Engineer: The target is a DUF2783 domain-containing protein from Rhodospirillales, possibly just one domain of it, and the binder is a 124-residue nanobody.

Target sequence: MNDNREILDLANRFESIATDGFEGRPYRTALAGLARHVRSHAGLAPQVAHVLGVMIRLIGESDPEGRFAAKIAILHEAVELLTEG

Starting design: ELQLVESGGGLVQAGGSLTVSCAASGRTFMILSLGWSRQAPGKERELVAGISTNGRTKYADSVKGRFTISRDNAKNTLYLQMNSLKPEDTAMYYCAAGFGSINIDDIRSRYVYWGQGTQVTVSG

How does the binder sit?

Analyst: All structures and binding outcomes here come from computation rather than measurement. Numbering is sequential along each chain, without an antibody scheme.

The binder meets a largely helical surface. In CDR3, Phe99 lies against target Glu15, Met55, Leu58 and Ile59, Val112 meets target Phe68, Tyr113 rests on target Leu58 and Ser62, and Arg110 forms a salt bridge with target Glu15. In CDR1, Thr28 touches target Leu58, and Ile31 touches target Leu8 and Val54. Thr53 in CDR2 hydrogen-bonds to target Asn12.

Each design is compared with the parent sequence, meaning the best one so far.

Engineer: Ser109 in CDR3 only grazes target Glu23, Phe68 and Lys71. How would S109E change the binder's engagement with the target?

Analyst: It is predicted to weaken engagement, so Ser109 stays. No reliable bound arrangement emerges, but a carboxylate here could be repelled by target Glu23.

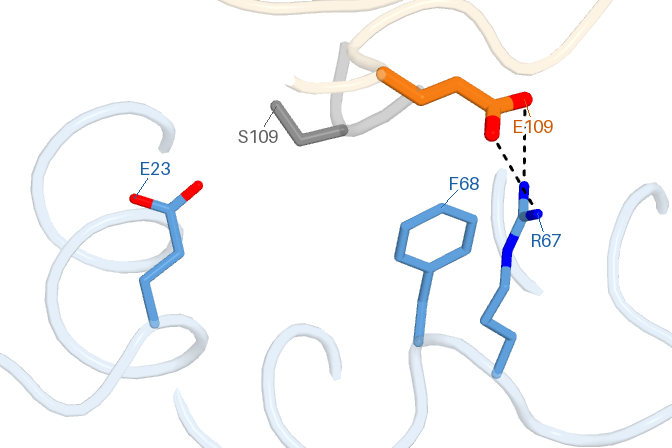
S109E near target Glu23, Arg67 and Phe68, with the old side chain gray, the new one orange and target residues blue. Throughout, dashed lines are the polar contacts of just the one model drawn; the description keeps to bonds found in a majority of the models.

Engineer: Binder Val112 touches target Phe68, while Tyr113 lies against target Leu58 and Ser62 and hydrogen-bonds to the Leu58 backbone. Rate V112S/Y113N as a modification.

Analyst: Harmful to predicted binding, and the pair is dropped. The binder's placement becomes uncertain. Smaller polar side chains probably give up hydrophobic contact, though the loss cannot be divided between the two replacements.

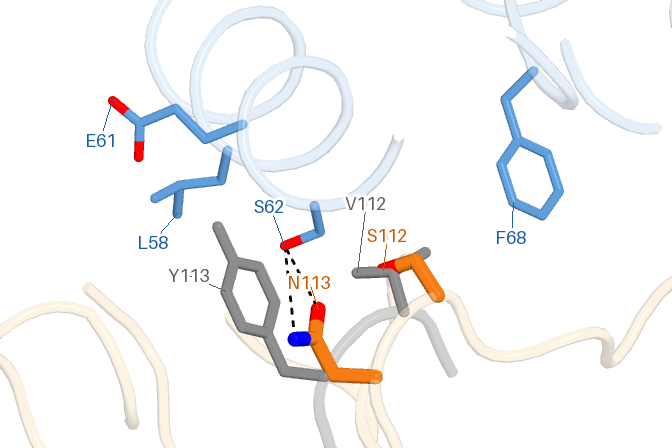
V112S/Y113N with target Leu58, Glu61, Ser62 and Phe68.

Engineer: Ile31 in CDR1 sits against target Leu8 and Val54. Does I31L leave binding intact?

Analyst: No, it is expected to impair binding, and Ile31 remains. There are no dependable new contacts to inspect. Since leucine has the same size and similar hydrophobicity, this patch may prefer the shape of isoleucine, which branches closer to the backbone.

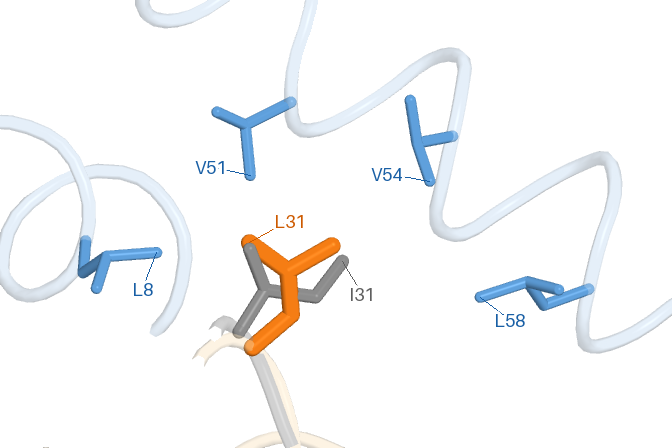
I31L with target Leu8, Val51, Val54 and Leu58.

Engineer: In CDR3, Asp106 lies near the like charge of target Glu23, and Arg110 pairs with target Glu15 while touching Thr19. Should D106P/R110P go into the affinity-maturation round?

Analyst: No; it seems to undermine predicted binding severely, leaving no convincing complex. Any relief of repulsion is presumably outweighed by removing the salt bridge or by constraining the loop backbone with two prolines.

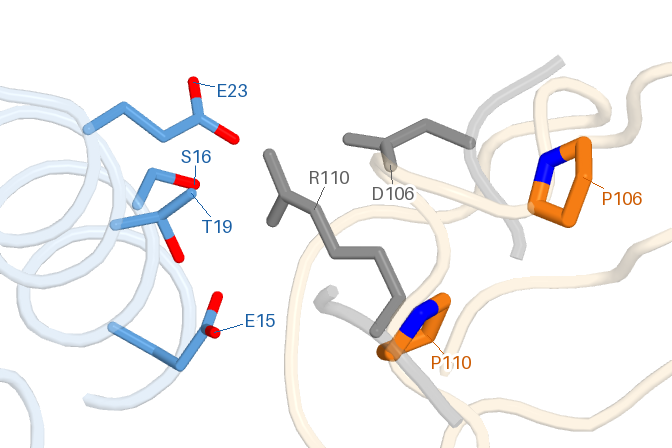
D106P/R110P with target Glu15, Ser16, Thr19 and Glu23.

Engineer: Back to binder Val112, which leans on target Phe68. How would V112G alone change engagement?

Analyst: It weakens modelled engagement, so the parent sequence stands. The binder is not placed with confidence. Glycine leaves no side chain to cover the target's aromatic ring, and it may also loosen CDR3.

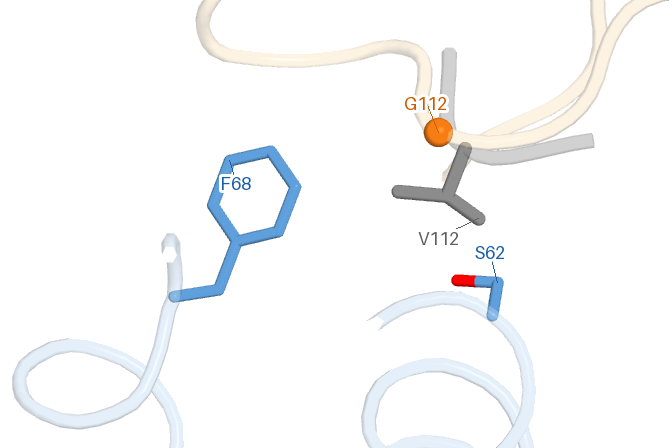
V112G with target Ser62 and Phe68.

Engineer: Gly100 in CDR3 makes only light contact with target Asn12 and Glu15. How do you rate G100K?

Analyst: Very harmful, according to the prediction, and it is not kept. Lysine might look like a partner for target Glu15, but no trustworthy arrangement results. There may be too little room for a side chain, or the loop may need a backbone shape that glycine allows.

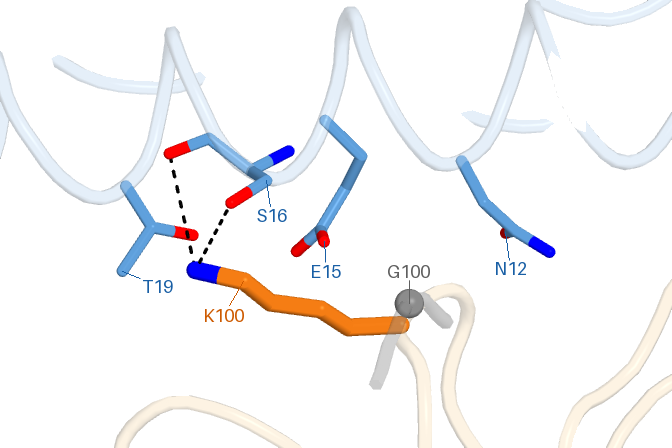
G100K with target Asn12, Glu15, Ser16 and Thr19.

Engineer: Binder Arg110 has its salt bridge to target Glu15 and its contact with Thr19. Does R110Y leave binding intact?

Analyst: No, computed binding is greatly impaired, and Arg110 stays. The bound geometry is unresolved. Tyrosine cannot supply the positive charge, and its rigid ring may fit poorly where a flexible chain lies in the parent sequence.

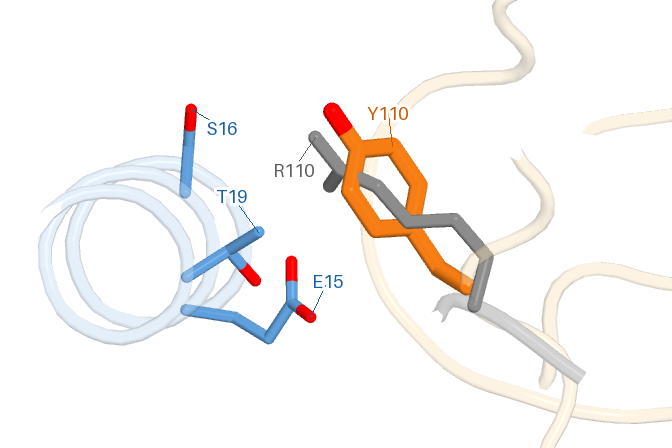
R110Y with target Glu15, Ser16 and Thr19.

Engineer: Met30 in CDR1 just brushes target Asn4 and Leu8. Should M30Y go into the maturation round?

Analyst: Yes; it is predicted to boost binding, and it joins the parent sequence. Tyr30 settles against target Leu8. Its broad ring probably covers that leucine better than flexible methionine does, firming up a marginal contact.

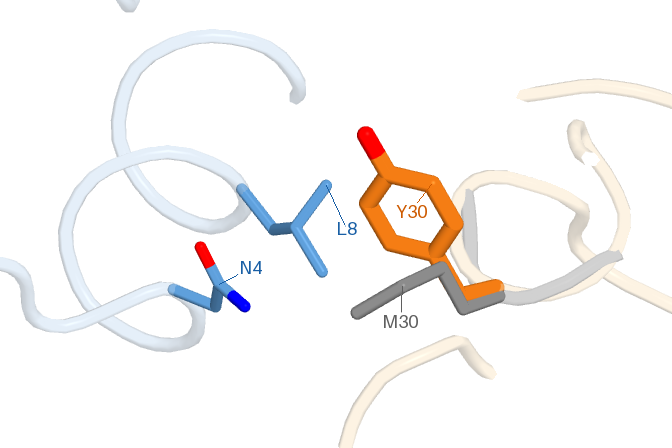
M30Y with target Asn4 and Leu8.

Engineer: Binder Tyr30 now rests on target Leu8, and Gly100 skims target Asn12 and Glu15. How would Y30I/G100Y change engagement?

Analyst: It sharply weakens predicted engagement, so neither is carried forward. The contacts can no longer be read reliably. Crowding at position 100 would agree with G100K, but losing the ring at position 30 may contribute too.

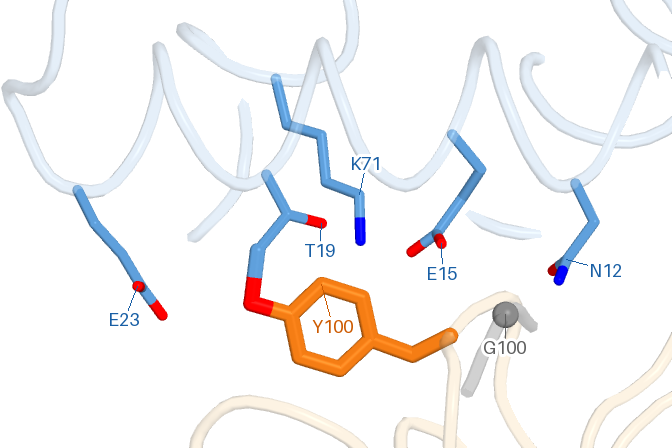
G100Y with target Asn12, Glu15, Thr19, Glu23 and Lys71.

Engineer: Binder Phe99 nestles among target Glu15, Met55, Leu58 and Ile59. Rate F99Y.

Analyst: Very harmful, most likely: predicted binding falls steeply, and Phe99 is retained. The design has no well-defined position on the target. Tyrosine adds only a hydroxyl, which suggests a snug, mostly nonpolar site with no room or hydrogen-bond partner for it.

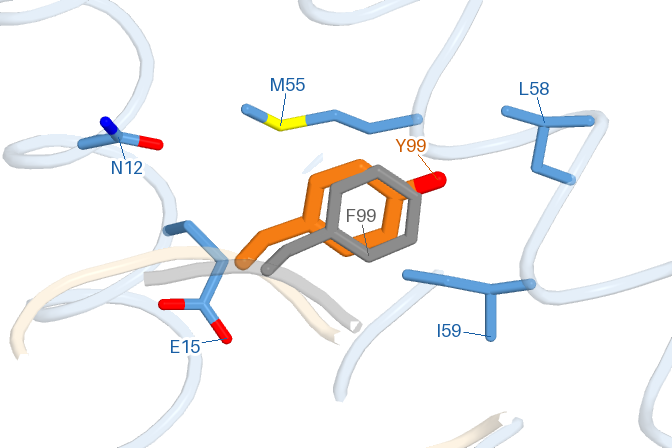
F99Y with target Asn12, Glu15, Met55, Leu58 and Ile59.

Engineer: With binder Phe99 in that same site and Val112 now against target Ser62 and Phe68, does F99Y/V112R leave binding intact?

Analyst: No, it is expected to impair binding badly, and the parent sequence is unchanged. Again no credible complex appears. F99Y is very damaging alone, so this shows only that arginine at position 112 does not rescue it.

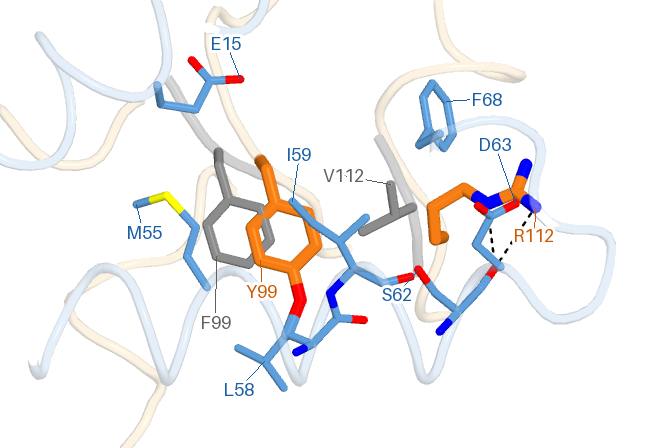
F99Y/V112R with target Glu15, Met55, Leu58, Ile59, Ser62 and Phe68.

Engineer: Arg56 in CDR2 has no lasting target contact, while binder Val112 touches target Ser62 and Phe68. Should R56S/V112F go into the maturation round?

Analyst: Yes; the pair seems to boost modelled binding, and both enter the parent sequence. Ser56 also makes no lasting contact, whereas Phe112 lies against target Ile59 and Phe68. A larger hydrophobic side chain spanning those residues is a plausible reason, though this design does not separate the two replacements.

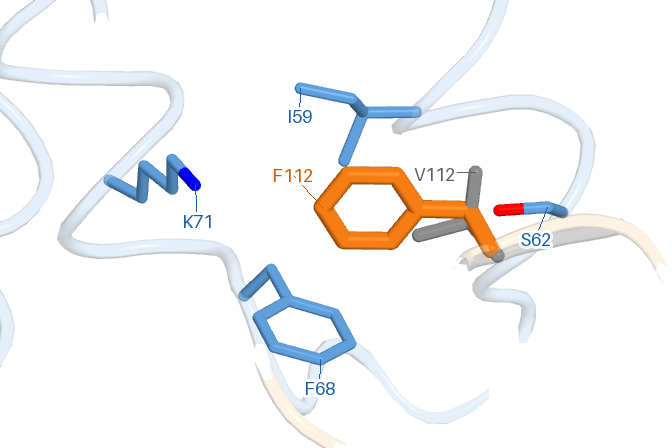
V112F with target Ile59, Ser62, Phe68 and Lys71.

Engineer: Binder Arg110 still pairs with target Glu15 and touches Thr19. How would R110L change engagement?

Analyst: It weakens computed engagement, so arginine is kept. Leu110 finds no stable partner, and a new hydrogen bond from binder Tyr113 to target Glu61 does not make up the difference. Together with the tyrosine and proline designs, this suggests that a long, positive side chain suits this acidic stretch.

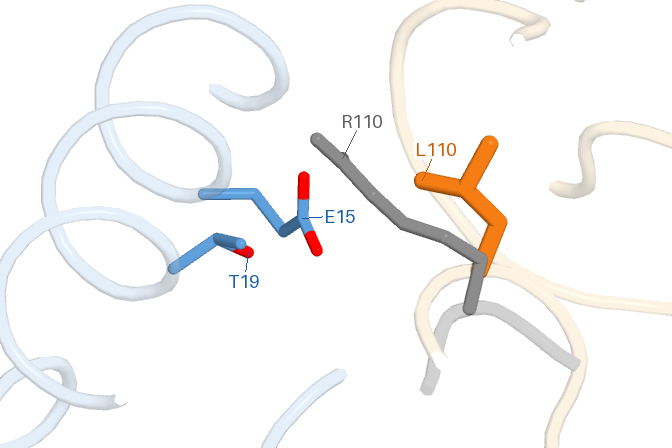
R110L with target Glu15 and Thr19.

Engineer: Consider binder Phe99 again, in contact with target Glu15, Met55, Leu58 and Ile59. How do you rate F99R?

Analyst: Strongly harmful in the prediction, and it is set aside. Where the binder would sit is unclear. Although arginine could in principle pair with target Glu15, it would probably bury a charge among the nonpolar residues that suit a phenyl ring.

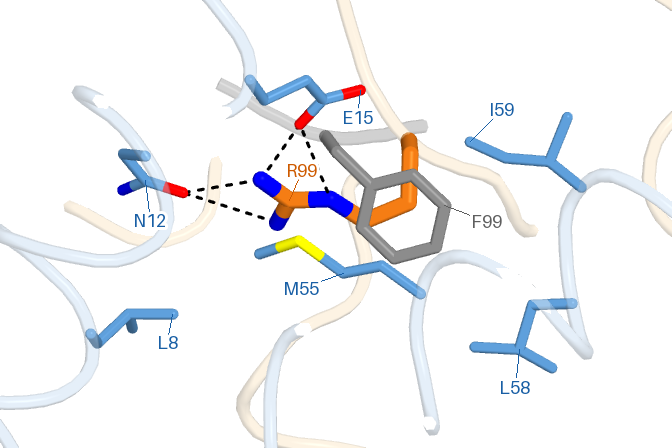
F99R with target Leu8, Asn12, Glu15, Met55, Leu58 and Ile59.

Engineer: Asn54 in CDR2 has a glancing contact with target Arg5. Does N54D leave binding intact?

Analyst: Yes, predicted binding is essentially untouched, and the parent sequence keeps Asn54. Asp54 forms no persistent contact despite the opposite charge nearby. The position may be too exposed to water for a salt bridge to hold.

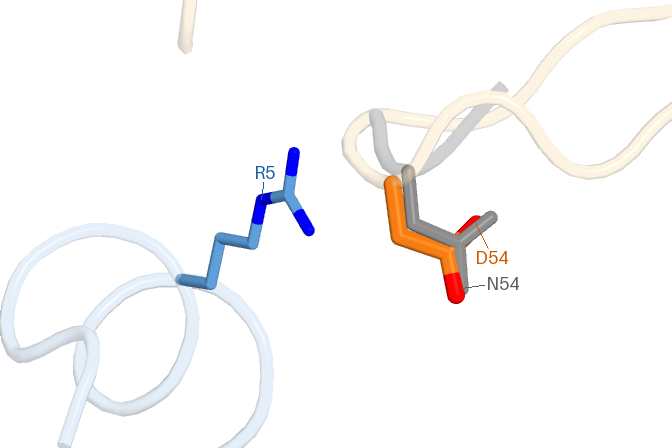
N54D with target Arg5.

Engineer: Ser33 in CDR1 makes no consistent contact with the target. Should S33T go into the maturation round?

Analyst: Yes; it is expected to boost binding, and it is carried forward. Thr33 has no consistent target contact either, but binder Asp106 is no longer close to the like charge of target Glu23. Direct contacts do not explain the gain; the added methyl group might adjust how the loops sit.

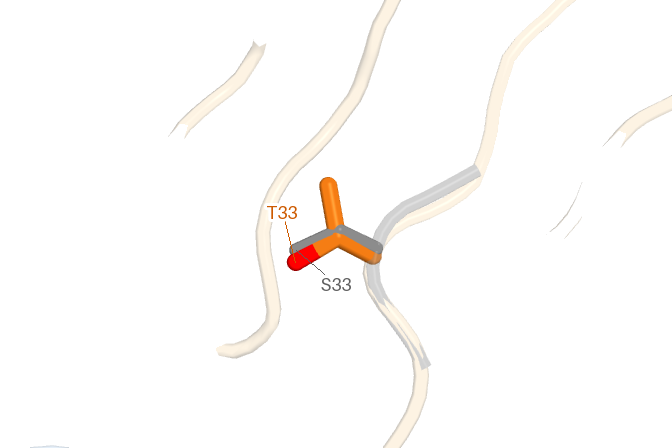
S33T, with no target residue close enough to be drawn.

Engineer: Binder Thr53 hydrogen-bonds to target Asn12, and Phe112 lies on target Ile59 and Phe68. How would T53H/F112V change engagement?

Analyst: It greatly weakens predicted engagement, and neither replacement is adopted. His53 touches target Leu8, Asp9 and Asn12, hydrogen-bonding to the latter two. Val112 meets target Ser62 and Phe68 but does not reach Ile59. Binder Arg108 gains a backbone hydrogen bond with target Arg67, while binder Asp106 is again near target Glu23.

Lost hydrophobic contact and renewed repulsion may outweigh the added hydrogen bonds, or the bulkier histidine may shift the binder. Neither replacement can be blamed alone.

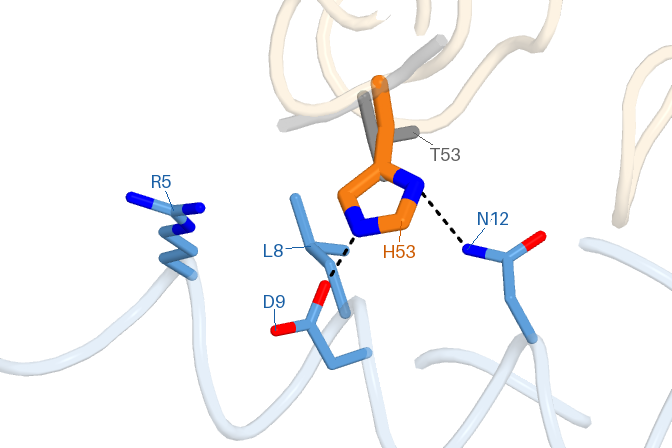
T53H with target Arg5, Leu8, Asp9 and Asn12.

Engineer: Which design comes out best overall?

Analyst: The one carrying M30Y/S33T/R56S/V112F. Its predicted binding is far better than that of the starting design, and its interface is modelled with confidence.

Final design: ELQLVESGGGLVQAGGSLTVSCAASGRTFYILTLGWSRQAPGKERELVAGISTNGSTKYADSVKGRFTISRDNAKNTLYLQMNSLKPEDTAMYYCAAGFGSINIDDIRSRYFYWGQGTQVTVSG

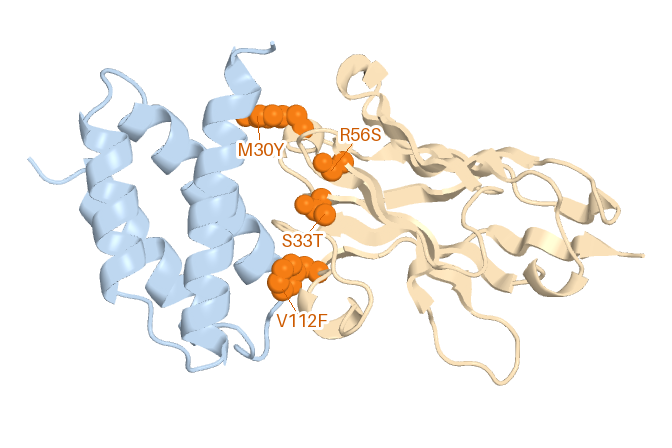
The whole final complex, with the target pale blue, the binder pale orange and side chains that differ from the start as orange spheres.

Engineer: What does this target want from a binder?

Analyst: The predictions favor aromatic coverage of its hydrophobic surface: binder Phe99 against target Met55, Leu58 and Ile59, and Phe112 across target Ile59 and Phe68. Binder Tyr113 adds contact and a backbone hydrogen bond at target Leu58, although the evidence for Phe112 and Tyr113 comes from paired replacements. In CDR1, they favor Tyr30 on target Leu8, the branched Ile31 against target Leu8, Val51 and Val54, and threonine at position 33, which seems to act indirectly.

On the polar side, the best design keeps binder Thr53 hydrogen-bonded to target Asn12. The predictions also favor a long, positive side chain at binder position 110, where arginine pairs with target Glu15 in earlier designs and Glu23 in the final one.

They argue against a hydroxyl or a positive charge at binder position 99, bulk in place of Gly100, an acid at 109, an uncharged residue at 110, and trimming the side chain at 112. Even conservative replacements such as F99Y and I31L are disfavored, so exact shape appears to matter along with hydrophobicity.